# Antibody Fv variants against the head-to-tail stopper

The target was the head-to-tail stopper, with the sequence: MERIDVWRGEAETDADGNTVQGPLTLITSFDGLVAPASTPETVSEESSGVTFDHTIYIRSAEPTGILDTDLIGVRGRRVPVDGVVCEWRKHDGTHVGDVVNVKLKEG

The starting Fv, numbered sequentially along each chain, was: VH: QVQLLESGAVLARPGTSVKISCKASGFNLSKSIMHWVKQRPGQGLEWIGGNNVELRNPMYDPKFQGRVTITADTSTSTVFMELSSLRSEDTAVYYCARQLYRQLDYWGQGTLVTVSS VL: DIQMTQSPSSLSASVGDRVTITCKASQDIDNDLSWYQQKPEKAPKSLIYYASNLKDGVPSRFSGSGSGTDYTLTISSLQPEDFATYYCLQMYSFPLTFGGGTKVEIK

Folding the sequences together gives this model.
């Protein structure tokens, strides 16, 4: 289990009524299991490294509230959520937690 | 005007529990992230934990995990910290603090907890 | 966990002196460091956030600088009301961690 930090820039309304991104803020933390993808199919356009998909399993009694626009602090890095946050359920449909995908560089 | 008003000083015996409160005014607690900070007499500041009130997700320093519970009651605009299995090293002032952006911008006046036999 | 090493632990200085206090993080914290002033028997007060941003109402003799792992609080001309203990705080990753504090005594 690893610490999973959540960063969010809150939407704000400026003086003209437009929606703008507020400052990025550390808003919460969970314990999660970080699992790398078994086959790295992604190849860097540069020769500098390989990006691997990682899946983070977070157990929670209720949905975590992590948004697909959040940034995830994990293993000393701050990376965007890859795709959407998915609900993790038992076979009987009971909520277990959320599944959060990220891309982490290695090398 | 932002204000955090903590409950009064507590004298407690070892092995018991204490629950202290922090009443918030001047801002929307239900959208806030609130923290608790410990300071032993003559010592530095130590983060105990926090709570994202909107997400109802408390976070704790591992040193306090299992002994501390941080909760909020948005209907009374109050946050709470309960510390169990009290021991002498828990004698300290306990501050609540509001997180705004990347700082703890407002602090309660502190609650002295004294643990003695 | 991110360790914050604050130095010096104490210092004595005269009114008008330039005072420098440092905090060193055990890893890069991306300027996510704030400074607090605490007078005896009082709650801490926020001075500086995000390494260098002065909180409204804080005298301009206070300034913050640094990046990466090394951060500095400077008081350009020490005043009698600056007698206090100063703390840094990193808010880059949970658990949040304070430096050990610097007690500033005025001669």
């Amino acid at each position: 289990m690893e610490r999973i930090d959540v960063w969010r820039g809150e939407a704000e309304t400026d003086a003209d009524g437009n929606t703008v991104q507020g400052p990025l803020t550390l808003i919460t933390s969970f314990d999660g299991l970080v699992a790398p993808a078994s086959t790295p199919e992604t190849v860097s356009e540069e020769s500098s490294g390989v990006t691997f998909d990682h899946t983070i399993y977070i157990r929670s009694a209720e949905p975590t509230g992590i948004l697909d626009t959040d940034l995830i602090g994990v293993r000393g890095r701050r990376v965007p959520v890859d795709g959407v946050v998915c609900e993790w359920r038992k076979h009987d449909g009971t909520h277990v937690g959320d599944v959060v995908n990220v891309k982490l560089k290695e090398g | 005007q932002v204000q955090l008003l903590e409950s009064g000083a507590v004298l407690a015996r070892p092995g018991t529990s204490v629950k202290i409160s922090c009443k918030a005014s001047g801002f929307n607690l239900s959208k806030s992230i609130m923290h608790w900070v410990k300071q032993r007499p003559g010592q530095g500041l130590e983060w105990i934990g926090g709570n994202n009130v909107e997400l109802r997700n408390p976070m704790y320093d591992p040193k306090f995990q299992g002994r501390v519970t941080i909760t909020a009651d948005t209907s009374t605009s109050t946050v709470f910290m309960e510390l169990s299995s009290l021991r002498s090293e828990d004698t300290a002032v306990y501050y609540c603090a509001r997180q705004l952006y990347r700082q703890l911008d407002y602090w309660g006046q502190g609650t002295l907890v004294t643990v003695s036999s | 966990d991110i360790q914050m090493t604050q130095s010096p632990s104490s210092l004595s200085a005269s009114v008008g002196d330039r005072v420098t206090i440092t905090c060193k993080a055990s890893q890069d914290i991306d300027n996510d460091l704030s400074w607090y002033q605490q007078k005896p028997e009082k709650a801490p007060k926020s001075l500086i956030y995000y390494a260098s941003n002065l909180k409204d109402g804080v005298p301009s003799r206070f300034s913050g600088s640094g990046s990466g792992t090394d951060y500095t609080l400077t008081i350009s001309s020490l005043q009698p009301e600056d007698f206090a203990t100063y703390y840094c705080l990193q808010m880059y990753s949970f658990p949040l961690t304070f430096g050990g504090g610097t007690k500033v005594e005025i001669k």

All structures and binding outcomes described here were computed, with each outcome judged from a predicted interface, and none was measured.

## The heavy-chain CDR-H3 and CDR-H2 loops

In the first trial, with heavy-chain Y101→K, the binder was expected to bind about as tightly as the parent, the best design at that point. This CDR-H3 tyrosine had packed against target P23, whereas the lysine formed a salt bridge with target E12 and lay against T25. Exchanging a ring contact for a charge pair appeared to be an even trade, perhaps because salt bridges exposed to water contribute little. The parent was kept.

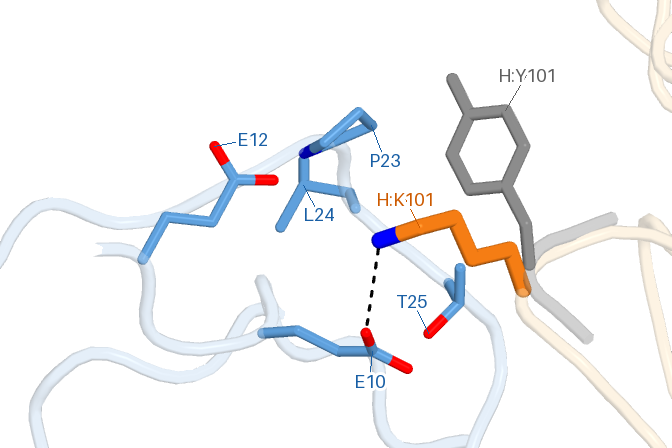
Heavy-chain Y101→K near target E12, P23 and T25, with the old side chain in gray, the new one in orange and the target residues in blue. In every panel, a dashed line is a polar contact in that particular model; a bond that most other predictions lack is treated as absent in the text.

Heavy-chain M59→L, in CDR-H2, was predicted to leave binding essentially unchanged. The methionine had rested on target T28, and the leucine rested on both T28 and S29. The two side chains are nonpolar and similar in volume, so either could plausibly cover this part of the target strand. M59 was retained.

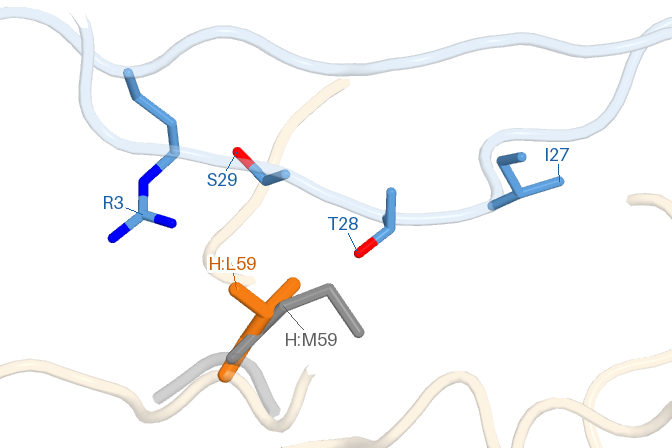
Heavy-chain M59→L beside target T28 and S29.

Predicted affinity after heavy-chain L55→F stood far below that of the parent. The leucine, also in CDR-H2, had packed against target T28, but the phenylalanine variant could not be placed on the target with confidence. Since both residues are hydrophobic, the likelier difficulty was shape: a broad, rigid ring may not have fitted where the branched leucine did. The change was discarded.

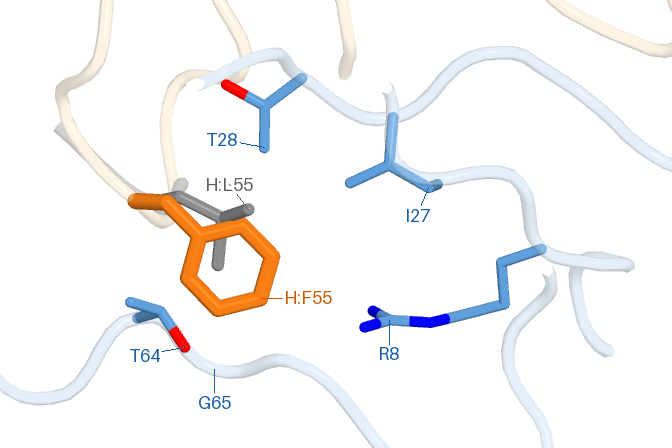
Heavy-chain L55→F with target I27, T28, T64 and G65.

Heavy-chain N52→G likewise appeared to leave the modelled affinity much lower. The asparagine had made a hydrogen bond to the backbone of target I27, and without it no reliable complex emerged. Glycine has no side chain to supply that bond and also makes a loop more flexible, so CDR-H2 may have lost both an anchor and some of its shape. N52 stayed.

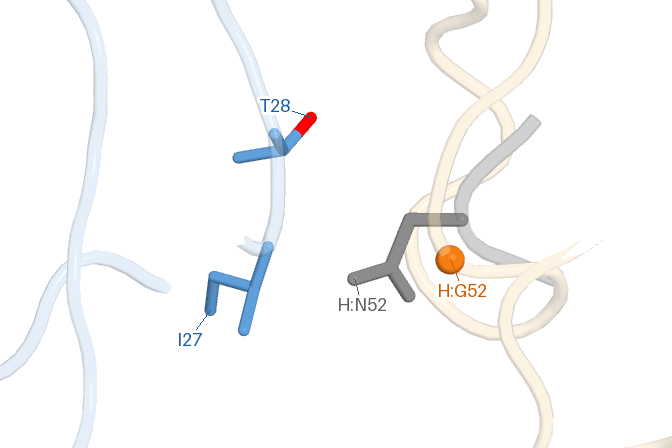
Heavy-chain N52→G near target I27 and T28, with the variant laid onto the parent's pose.

The computed outcome of heavy-chain R56→K was a complex about as stable as before. The arginine had formed a salt bridge with target E62, while the shorter lysine found no consistent partner. Elsewhere, the hydrogen bond from light-chain S93 to target D5 also disappeared. That these losses cost so little suggested that neither interaction was indispensable. The parent was again kept.

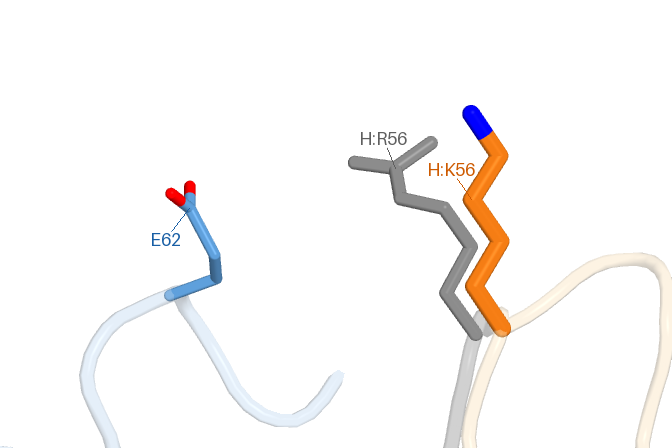
Heavy-chain R56→K and target E62.

## CDR-L3 and CDR-H2 along the target strands

Light-chain S93→N, in CDR-L3, was predicted to make the Fv a far poorer binder. The serine had been hydrogen-bonded to target D5, and the asparagine variant gave no trustworthy binding pose. Loss of that bond alone was an unlikely explanation, because it had vanished at little cost in the preceding trial. The longer amide may instead have crowded the site or disturbed the loop, and the change was rejected.

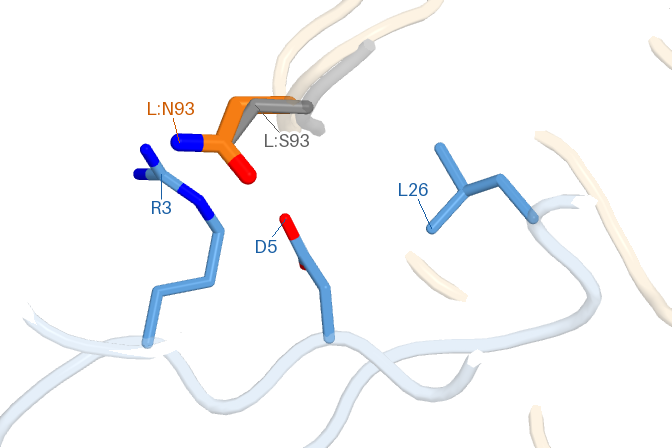
Light-chain S93→N near target R3, D5 and L26, with the variant laid onto the parent's pose.

With heavy-chain L55→D, the binder was expected to bind much less tightly. The leucine's packing against target T28 gave way to a complex that could not be modelled confidently. Aspartate offers little nonpolar surface, and its charge is costly to shield from water. Together with the phenylalanine result, this implied that the position needed both the hydrophobicity and the approximate shape of leucine, which was retained.

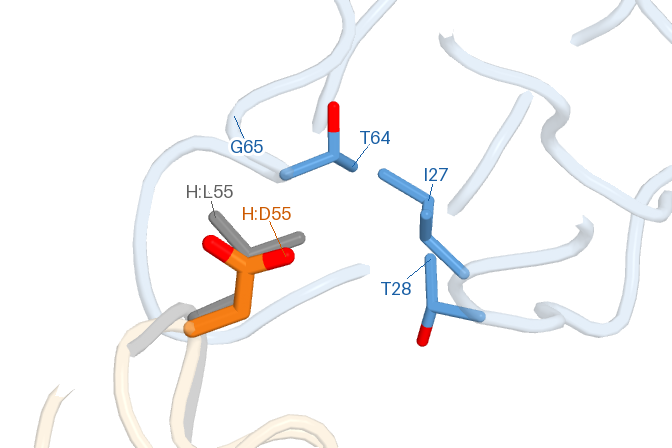
Heavy-chain L55→D near target I27, T28, T64 and G65, with the variant laid onto the parent's pose.

The prediction for heavy-chain N57→Q was a sharp weakening of binding. In the parent, this CDR-H2 asparagine hydrogen-bonded to target T28 and to the backbone of S29, and it packed against F30. The glutamine variant had no dependable pose. Glutamine carries the same amide on a side chain one carbon longer, which probably put the group out of register with its partners. The change was dropped.

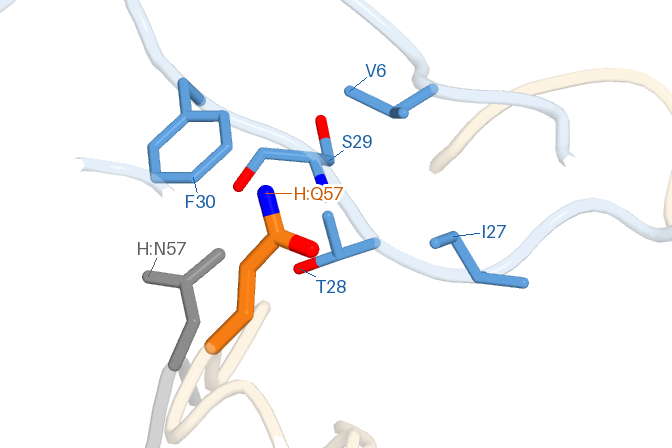
Heavy-chain N57→Q near target T28, S29 and F30, with the variant laid onto the parent's pose.

Modelled affinity after light-chain F94→G fell well short of the parent's. This CDR-L3 phenylalanine had packed against target R3, L26, T28 and S29, while its backbone made a hydrogen bond to R3. With glycine, the placement of the Fv became uncertain. Glycine could in principle keep a backbone bond, so the missing ring, perhaps along with a looser loop, was the more likely cause. F94 was kept.

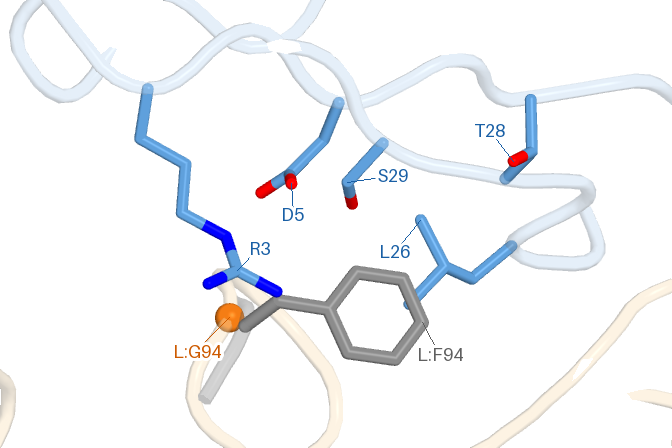
Light-chain F94→G with target R3, L26, T28 and S29.

Heavy-chain N57→L also seemed to leave the predicted affinity far lower. No convincing pose replaced the asparagine's contacts with target T28, S29 and F30. Leucine is close to asparagine in length, but its side chain cannot form hydrogen bonds. Because glutamine had kept the chemistry and leucine roughly the reach, the site appeared to require both at once, and N57 remained.

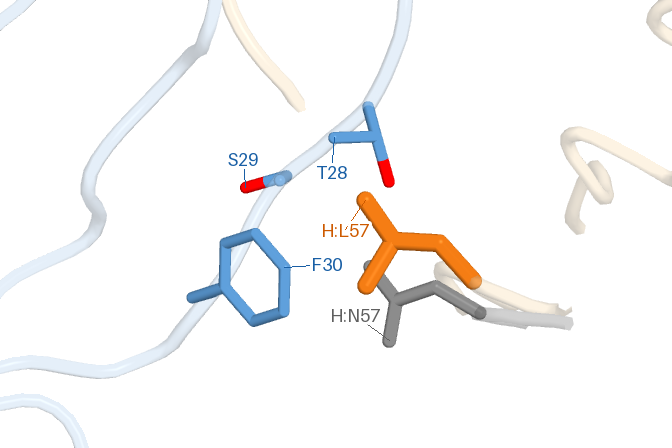
Heavy-chain N57→L near target T28, S29 and F30, with the variant laid onto the parent's pose.

## CDR-H3 and the edge of CDR-H2

The computed effect of heavy-chain R102→Q was to stabilize the complex. The CDR-H3 arginine had hydrogen-bonded to the backbone of target L24, but it had also brought a positive charge close to target R78. The neutral glutamine only grazed L24 and T25, and light-chain D32 now packed against target W7. Relief of charge repulsion, possibly helped by that new packing, seemed to outweigh the lost hydrogen bond. This variant became the parent.

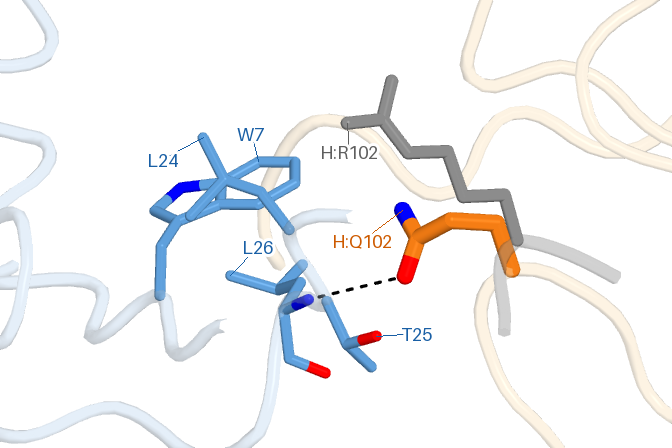
Heavy-chain R102→Q with target W7, L24, T25 and L26.

Heavy-chain Y101→K, made this time alongside Q102, was predicted to yield a better binder. In the new parent the tyrosine had only brushed target E12 and T25, and the lysine made just a faint contact with T25. The gains lay elsewhere, as light-chain Y50 came to pack against target P23 and to hydrogen-bond to the backbone of L24. Removing the ring may have let the light chain settle closer. A change that had been neutral beside R102 thus depended on its surroundings, and it was now carried forward.

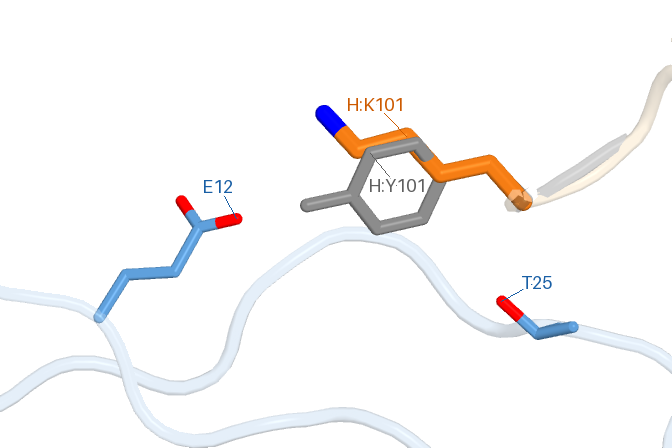
Heavy-chain Y101→K near target E12 and T25.

With heavy-chain E54→K, the binder was expected to hold the target about as tightly as its parent did. Neither the glutamate nor the lysine made a lasting contact with the target. This CDR-H2 position probably faced solvent, which would explain why even a reversal of charge mattered so little. E54 was left in place.

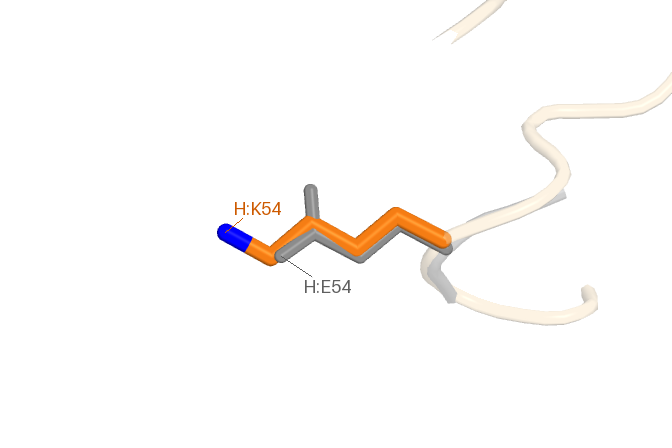
Heavy-chain E54→K, with no target residue close enough to be drawn.

## The light-chain CDR-L1 and CDR-L3 loops

The modelling suggested that light-chain D32→N strengthened binding. The CDR-L1 aspartate had packed against target W7 and formed a salt bridge with R78, whereas the asparagine kept only the packing. The contacts alone did not explain the gain. One possibility was that a neutral amide was easier to bury beside the tryptophan, with light-chain D30 still available to pair with R78. The variant became the new parent.

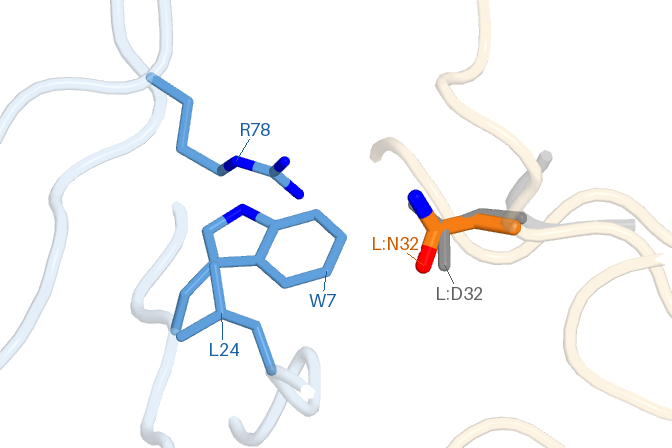
Light-chain D32→N with target W7, L24 and R78.

Predicted affinity after light-chain S93→T stood about level with that of the parent. Threonine preserved the serine's hydrogen bond to target D5, and its extra methyl group brought no evident benefit. Set against the earlier asparagine result, this suggested that the position suited a short side chain with a hydroxyl close to the backbone. S93 was retained.

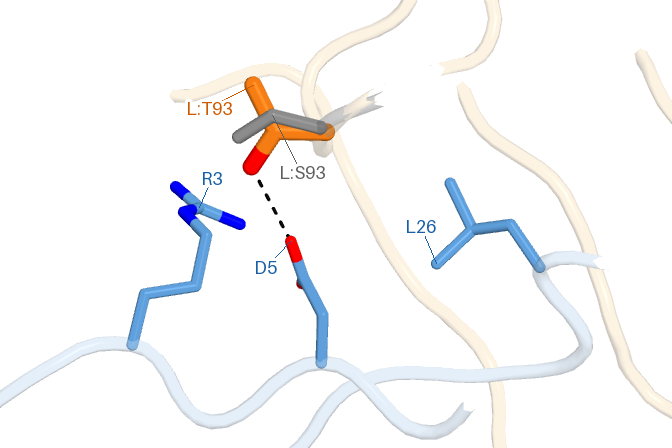
Light-chain S93→T with target R3, D5 and L26.

## The interface as a whole

The best design combined heavy-chain Y101→K + R102→Q with light-chain D32→N. It was predicted to bind far better than the starting Fv, and its interface was modelled with confidence.

Its sequence was: VH: QVQLLESGAVLARPGTSVKISCKASGFNLSKSIMHWVKQRPGQGLEWIGGNNVELRNPMYDPKFQGRVTITADTSTSTVFMELSSLRSEDTAVYYCARQLKQQLDYWGQGTLVTVSS VL: DIQMTQSPSSLSASVGDRVTITCKASQDIDNNLSWYQQKPEKAPKSLIYYASNLKDGVPSRFSGSGSGTDYTLTISSLQPEDFATYYCLQMYSFPLTFGGGTKVEIK

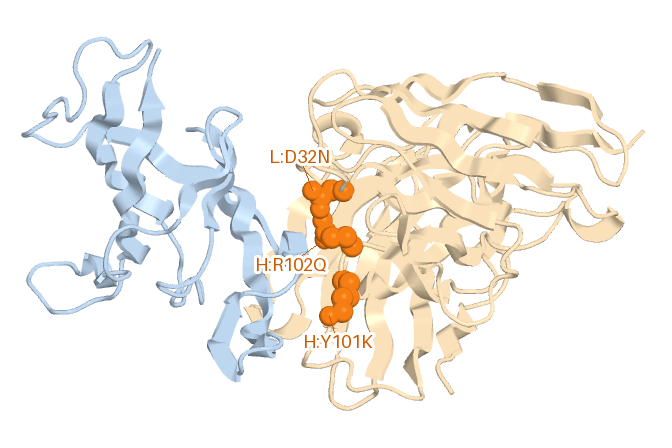
The final complex, with the target in pale blue, the binder in pale orange and the side chains that differ from the start shown as orange spheres.

In this model, heavy-chain Q102 packed against target T25 and joined heavy-chain Q99 in hydrogen bonding to the backbone of L26. Heavy-chain I33 rested on target I27, light-chain N32 and Y92 lay against W7, and light-chain D30 paired with R78. The light-chain Y50 contacts seen earlier were not among the steady interactions, so their role remained uncertain.

Overall, the predictions favored a binder closely fitted to the target strand from L26 to F30 and to the neighboring R3 and D5. Heavy-chain positions 52 and 57 were best served by asparagines making hydrogen bonds to that strand, and heavy-chain 55 by leucine against target T28. In the light chain, the models favored phenylalanine at 94 and a small hydroxyl residue, serine or threonine, at 93. Near target W7 and R78, they preferred neutral amides at heavy-chain 102 and light-chain 32, and lysine at heavy-chain 101 helped once Q102 was present. Heavy-chain 54, 56 and 59 tolerated the substitutions tried.

The predictions argued against placing arginine at heavy-chain 102 next to target R78, and against glycine at heavy-chain 52 or light-chain 94. They also disfavored a ring or an acidic side chain at heavy-chain 55, a longer or nonpolar side chain at heavy-chain 57, and an amide at light-chain 93.